# Tuning a minibinder against a bacterial DUF1499 protein

A phenylalanine on a loop is the landmark of this site, its ring met by side chains from all three helices of a 72-residue minibinder. The ring belongs to the target, a bacterial DUF1499 domain-containing protein. Every structure and binding outcome here comes from computation, not experiment.

Target sequence: MRDLPPCPATPNCVSTQAVRSRQRMDPIPYAGPLRAARARMLAVLQALPRTRIVEEGADVLRAECHSLVFRFVDDVEIRFDDTAKLIHFRSASRLGRSDFGVNRERMDHLRKAFLGGS

Starting binder: MNLNEPITREEWEDLLRRMEAWLAANPRPTPRTEQVREAVAAGREGFEQAVRRGVRSSTLRVGYLRMLELIQ

Structure prediction before any mutation:
């Protein structure tokens, strides 16, 4: 699995691979084949409001999430480590410094939806 | 700050005026000025629509705060 882009120092980025603990989140475990985990995560992403899938690769999904009204763009990148059976992710705003917890809240929601759905 | 406190129409219109003033003071095209310019257009019609659709106050307040930070 290729590494996710690093987070900048600003608080508007979270990643399973972040070096700063305040930006770090745990990867999401999965069972079964990569193809099935990817399809499930794609469905979870597509259920998010104002979200556009911009890349679907064998072990990567990328999406753009737009905020309501002002259309701030947050970029979501999902990568699958099929050896470890872990989903790594990064969610980051393009502009500004604080996202007021939006990126972390999104990824917490994605985790719950991925793990809670069967 | 209380993210659940509703934004008034007056607060929203004040933000739009500040965004327009900021654009006049920042004429160079950058990703930041492009974001603000597009946001002014969307914001003029979007507040009433968002309220009508029942969008959470916290969602609108976060957008408001993110934009205030961006134009400072």
């Amino acid at each position: 699995m290729r590494d996710l882009p690093p987070c900048p120092a600003t608080p508007n980025c979270v990643s399973t691979q972040a070096v700063r603990s305040r930006q770090r989140m745990d990867p999401i475990p999965y069972a079964g084949p990569l193809r099935a985990a990817r399809a499930r995560m794609l469905a979870v992403l597509q259920a998010l409001p104002r979200t556009r899938i911009v890349e679907e690769g064998a072990d990567v999904l990328r999406a753009e999430c737009h905020s309501l009204v002002f259309r701030f763009v947050d970029d979501v990148e999902i990568r699958f480590d099929d050896t470890a059976k872990l989903i790594h992710f990064r969610s980051a705003s393009r502009l500004g410094r604080s996202d007021f917890g939006v990126n972390r809240e999104r990824m917490d929601h994605l985790r719950k939806a991925f793990l809670g759905g069967s | 700050m209380n993210l659940n406190e509703p934004i008034t129409r007056e607060e929203w219109e004040d933000l739009l005026r500040r965004m327009e003033a900021w654009l006049a003071a920042n004429p160079r095209p950058t990703p930041r000025t492009e974001q603000v310019r597009e946001a002014v257009a969307a914001g003029r019609e979007g507040f009433e629509q968002a309220v009508r659709r029942g969008v959470r106050s916290s969602t609108l307040r976060v957008g408001y705060l993110r934009m205030l930070e961006l134009i400072q």

That phenylalanine is target F70, surrounded by binder W12, L15, M19, A39 and M67, while binder Q35 hydrogen-bonds to its backbone. From helix 3, binder R66 lies against target F72, D99 and F100, forms a salt bridge with D74 and hydrogen-bonds to S93. Binder E69 hydrogen-bonds to the backbone of target R97 and S98. Each step is compared with the parent, the best design so far.

Step 1. The R9D+V62I variant is predicted to bind tighter than its parent. On helix 3, isoleucine keeps valine's contact with target F100 and also reaches V102, while binder position 9 makes no lasting contact either way. Elsewhere, binder E38 gains a salt bridge with target R71, and binder M19 and V55 lose their contacts. This step cannot separate the two replacements, and both enter the new parent.

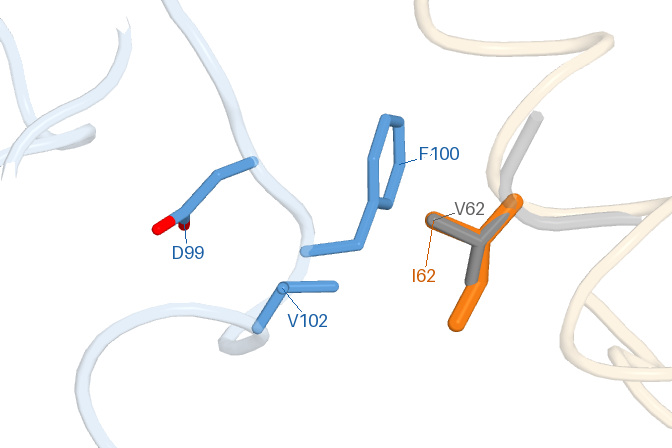
Binder V62I, with the old side chain gray, the new one orange, and target D99, F100 and V102 blue. Dashes in these pictures mark polar contacts in a single prediction; only those that persist from model to model count as bonds in the text.

Step 2. Carrying R32V+Q35V+E38H+L70F, the binder is expected to bind far worse, so the parent stays. On helix 2, V35 cannot make glutamine's hydrogen bond to the target F70 backbone, and H38 trades the salt bridge with target R71 for a hydrogen bond. The new phenylalanine keeps leucine's partners. The polar losses are plausible causes, though neither is isolated.

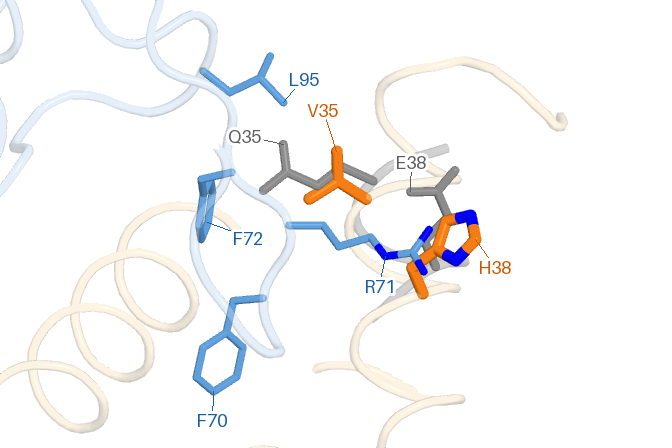
Binder Q35V+E38H beside target F70, R71, F72 and L95.

Step 3. Should Q35N+L60I+Y64E+E69D be adopted, the predicted hold on the target would be far weaker, and the set is dropped. Binder positions 35 and 69 both hydrogen-bond to target backbone in the parent, and both are shortened, while Y64E puts a charge near target F70. The variant has no reliable placement, so its contacts cannot identify a culprit.

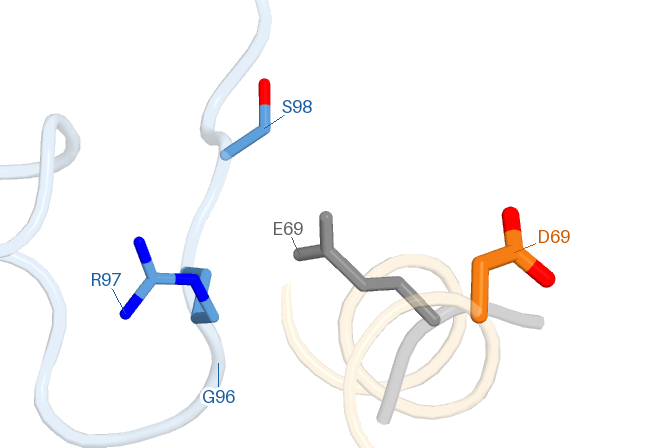
Binder E69D, laid onto the parent's pose, near target G96, R97 and S98.

Step 4. Per the model, Q35D+I62Y+L65F+L70K probably impairs recognition severely, and the parent stands. Again the binding arrangement is uncertain. In the parent, binder L70 rests on target F72 and L95, an oily patch likely to disfavor lysine, and aspartate lacks the hydrogen-bond donor of binder Q35. The two larger rings could also contribute.

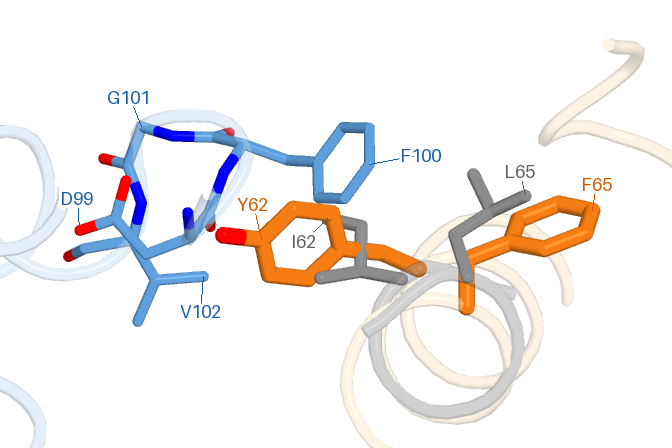
Binder I62Y+L65F, overlaid on the parent's pose, with target D99, F100, G101 and V102.

Step 5. Computed binding strength for I62Y+R66K seems far lower than for the parent, and neither is kept. No dependable pose emerges. Lysine retains the charge but lacks arginine's flat, branched tip, which may be needed to engage target D74 and S93 together. Tyrosine might also crowd target F100.

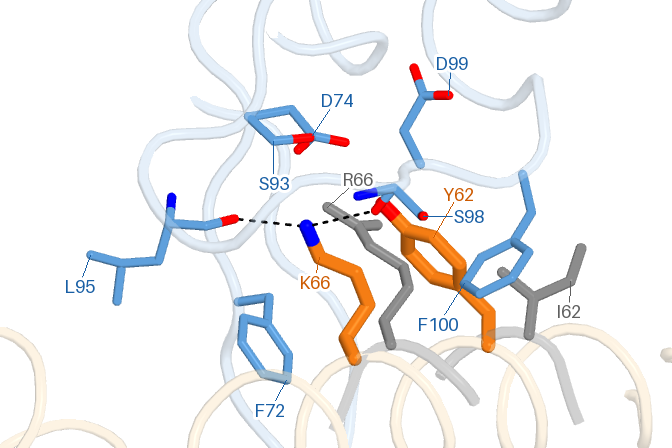
Binder I62Y+R66K among target F72, D74, S93, D99 and F100.

Step 6. Consider I62V, which leaves predicted binding about unchanged. The restored valine still touches target F100 but no longer reaches V102. That contact therefore seems to be worth little alone, and it does not account for the gain in step 1. The parent keeps I62.

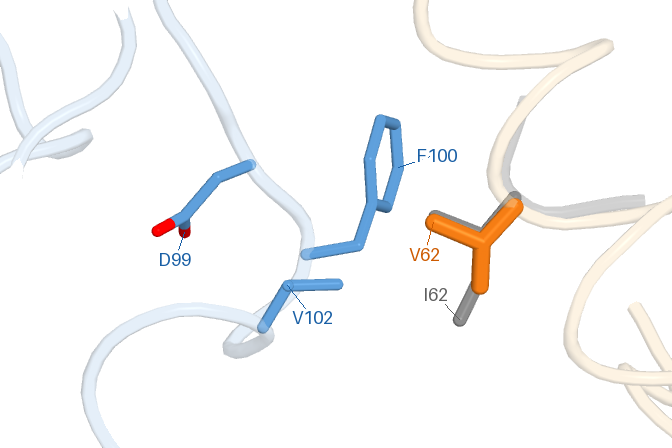
Binder I62V beside target D99, F100 and V102.

Step 7. Set against the parent, L70A binds far more weakly in the model. Leucine on helix 3 covers target F72 and L95, whereas alanine only grazes F72, and binder E38 also loses its packing against target R71. This single replacement suggests that the patch needs a sizeable hydrophobic partner. Leucine stays.

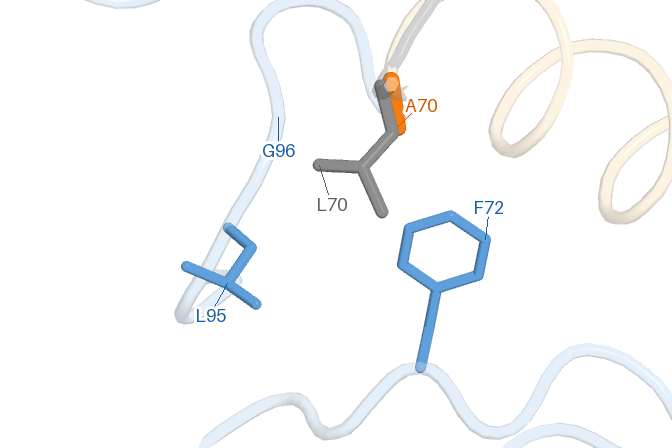
Binder L70A facing target F72, L95 and G96.

Step 8. With I7L, the binder is predicted to bind like the parent, which is retained. This loop residue goes from brushing target F70 to making no lasting contact. The salt bridge between binder E38 and target R71 also disappears, suggesting that it is dispensable.

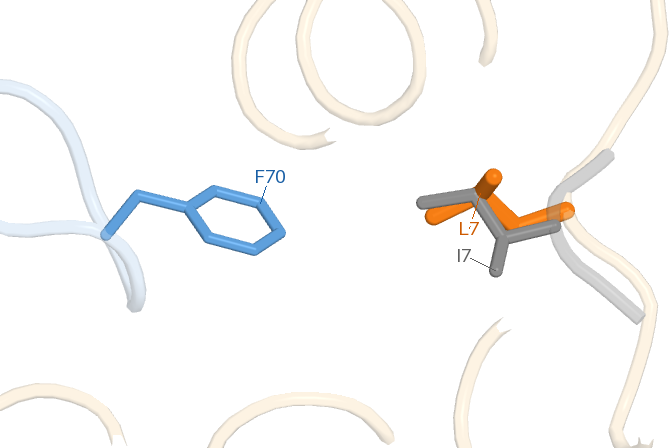
Binder I7L near target F70.

Step 9. Adopting Y64F+L65M+R66K+M67Q is expected to loosen the hold greatly, so the parent continues. The variant cannot be placed with confidence. R66K recurs from step 5, which adds suspicion without isolating it. M67Q also puts a polar amide where methionine lies against target F70, another possible cost.

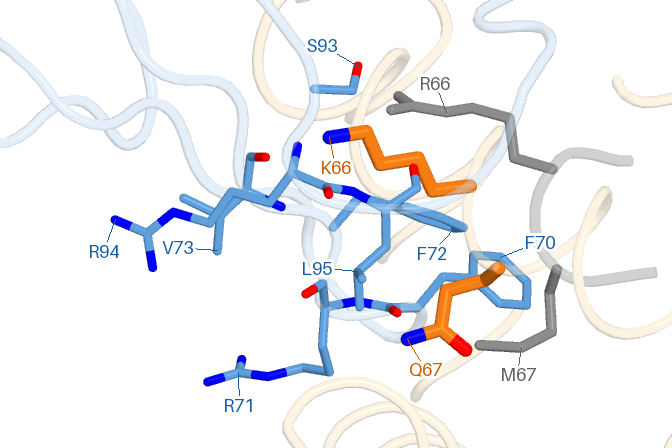
Binder R66K+M67Q, superimposed on the parent's pose, with target F70, F72, S93 and L95.

Step 10. According to the model, R53K+I62R probably leaves recognition intact. Binder R62 keeps target F100 and V102 as neighbors, hydrogen-bonds to the F100 backbone and forms a salt bridge with target E105, as does binder R56. Binder K53 makes no lasting contact, and binder E38 loses its salt bridge. The new polar bonds may only repay the cost of shedding water. Neither replacement is kept.

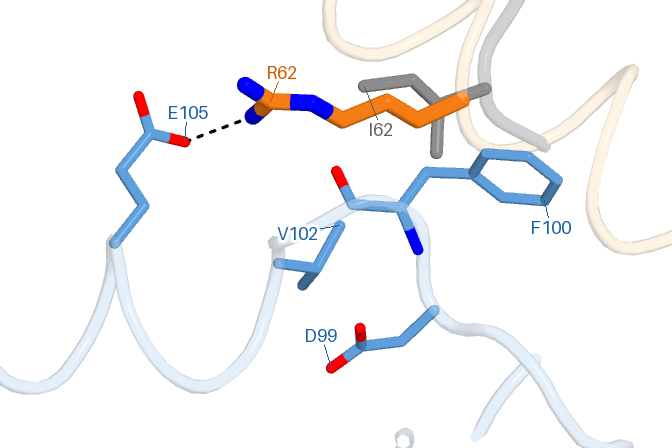
Binder I62R with target D99, F100, V102 and E105.

Step 11. Predicted binding strength for R53I seems level with the parent. Arginine and isoleucine alike only skim target L68 from helix 2, so the hydrophobic side chain apparently finds little to bury. The parent is unchanged.

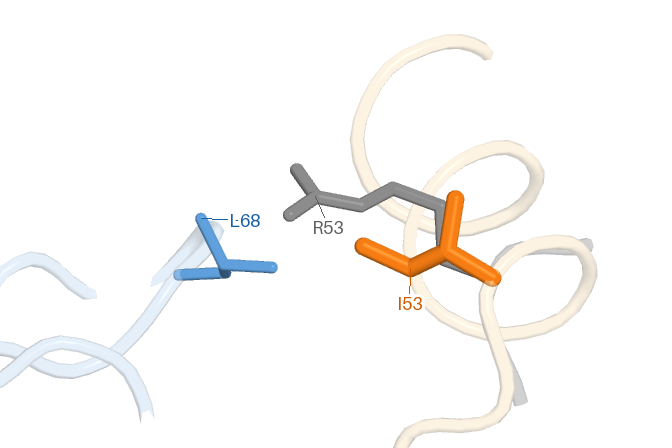
Binder R53I near target L68.

Step 12. Take Y64S, which hurts predicted binding and is discarded. On helix 3, serine actually sits against target F70, which tyrosine hardly reaches. The binder's E38 salt bridge is lost, but that was tolerated in steps 8 and 10. The contacts do not explain this result; perhaps tyrosine supports the binder's own fold.

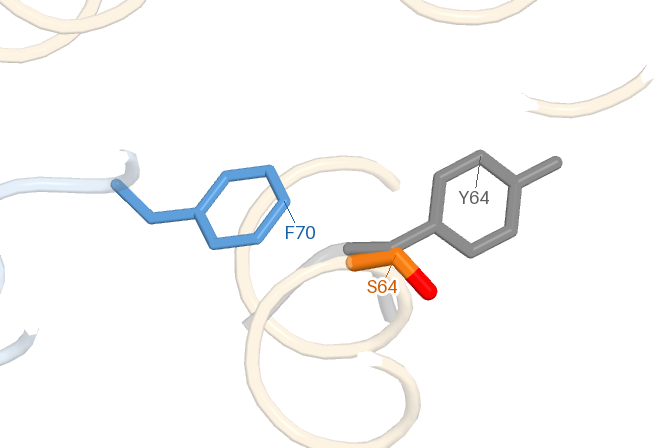
Binder Y64S beside target F70.

Step 13. Compared with the parent, R32P+A42R+E48R+I62V is computed to bind more weakly, and it is set aside. Binder R42 gains a backbone hydrogen bond to target R71, but binder Q35 and E38 lose their contacts with that residue. Binder P32 and R48 have no steady partners. Since I62V alone was neutral, the cost probably involves the helix 2 replacements, possibly through proline disturbing the helix.

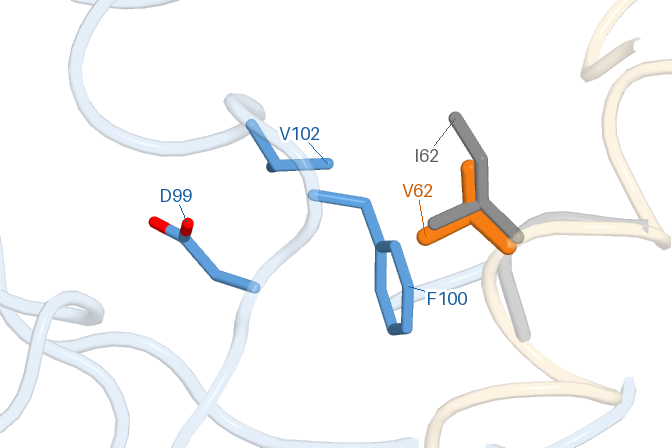
Binder I62V against target D99, F100 and V102.

Step 14. Carrying G46R, the binder is predicted to bind better, and it becomes the parent. Glycine on helix 2 scarcely meets target V69, whereas arginine lies along target V69 and R71 and hydrogen-bonds to the V69 backbone. Binder F47 and V55 also gain contacts with target V69 and L68 respectively, though some packing on target R71 and V102 is lost elsewhere. The long side chain seems to fill unused space beside the loop.

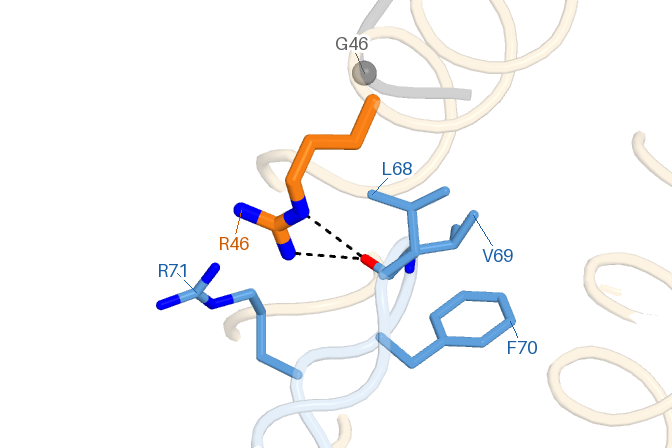
Binder G46R alongside target L68, V69, F70 and R71.

Step 15. Should R32A be adopted, the modelled hold would be about equally tight. Both side chains only graze target L95 from helix 2. Binder L70 loses its contact with L95 at no evident cost, hinting that target F72 is its more important partner. The parent keeps R32.

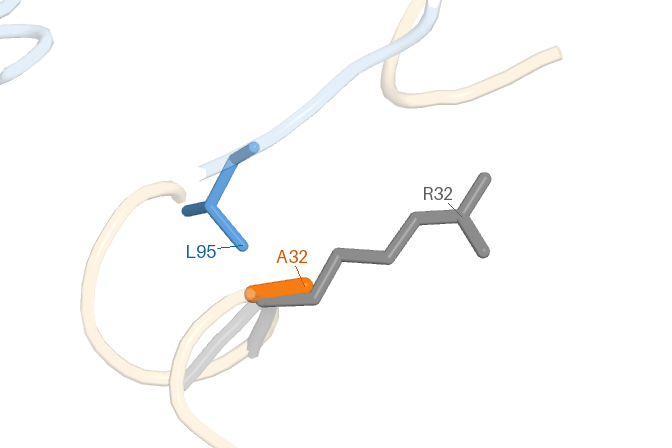
Binder R32A near target L95.

Step 16. Per the model, W22F+A42H+V55A+E69D probably enhances recognition, and all four enter the parent. Binder D69 preserves the backbone hydrogen bonds to target R97 and S98 and adds contact with F100. Binder positions 22 and 42 have no steady target contact before or after, and A55 largely withdraws from target L68. Binder Q35 and R46 each lose a backbone hydrogen bond, and I62 leaves target F100. The shorter acid may fit the loop more snugly, but the credit belongs to the group.

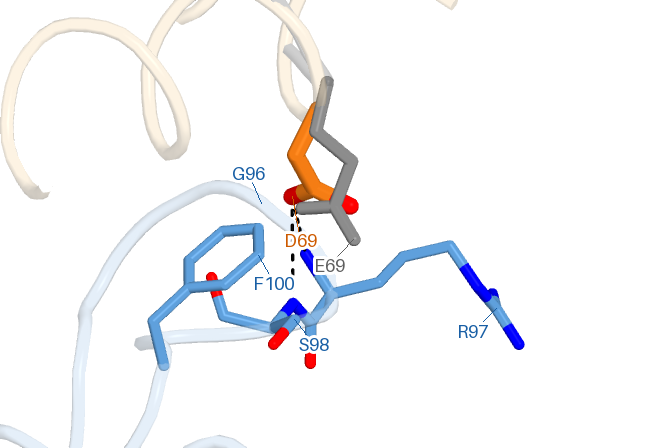
Binder E69D with target G96, R97, S98 and F100.

Step 17. Computed binding strength for L15R seems lower than for the parent, so leucine remains. From helix 1 it presses on target F70, while arginine finds no steady partner. Binder R46 regains its hydrogen bond to the target V69 backbone, apparently too little to offset the lost hydrophobic cover.

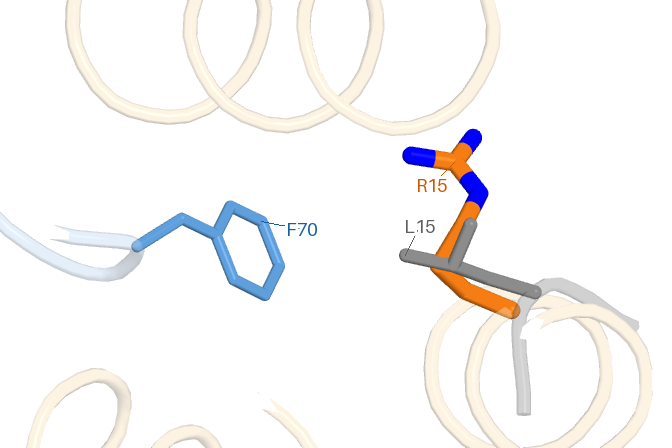
Binder L15R beside target F70.

Step 18. Now consider L65F, which makes no clear difference to predicted binding. Leucine and phenylalanine on helix 3 both rest against target F100, and the ring adds no new partner. Either hydrophobic shape seems adequate, and the parent keeps leucine.

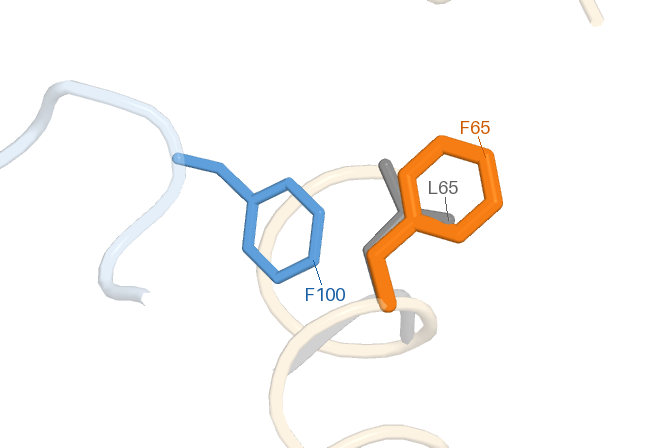
Binder L65F against target F100.

The best design is the parent from step 16, carrying R9D+W22F+A42H+G46R+V55A+V62I+E69D. It is predicted to bind far better than the starting binder, with a confidently modelled interface.

Final binder: MNLNEPITDEEWEDLLRRMEAFLAANPRPTPRTEQVREAVAHGRERFEQAVRRGARSSTLRIGYLRMLDLIQ

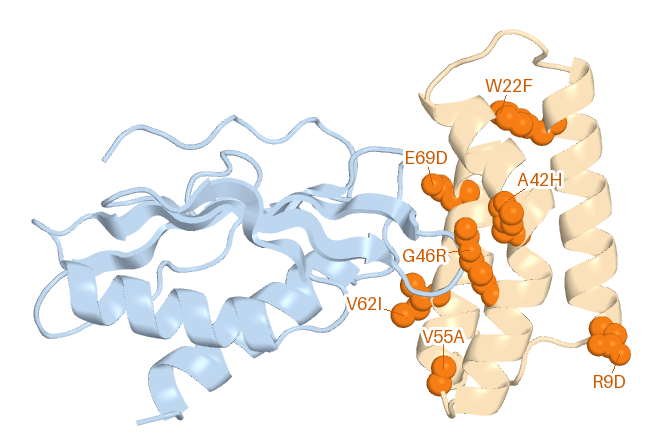
The final complex, with the target pale blue, the binder pale orange and side chains that differ from the start as orange spheres.

The predictions favor hydrophobic cover for the target's aromatic residues: binder W12, L15, A39 and M67 around target F70, binder M67 and L70 on target F72, and leucine or phenylalanine at binder position 65 against target F100. Arginine at binder position 46 extends the interface over target V69 alongside binder F47, while binder A50 and T59 meet target L68.

The favored polar anchors are binder Q35 on the target F70 backbone, binder R66 at target D74 and S93, and an acid at binder position 69 on the backbone of target R97 and S98. Their importance is inferred from contacts and combined replacements. Binder positions 7, 32, 53 and 62 tolerate some change, and extra salt bridges bring no assured predicted gain.

The clearest things to avoid in the binder are shrinking L70 to alanine, putting arginine in place of L15 and cutting Y64 down to serine. Treat Q35 and R66 with similar care, since every variant that replaces either is predicted to bind far worse.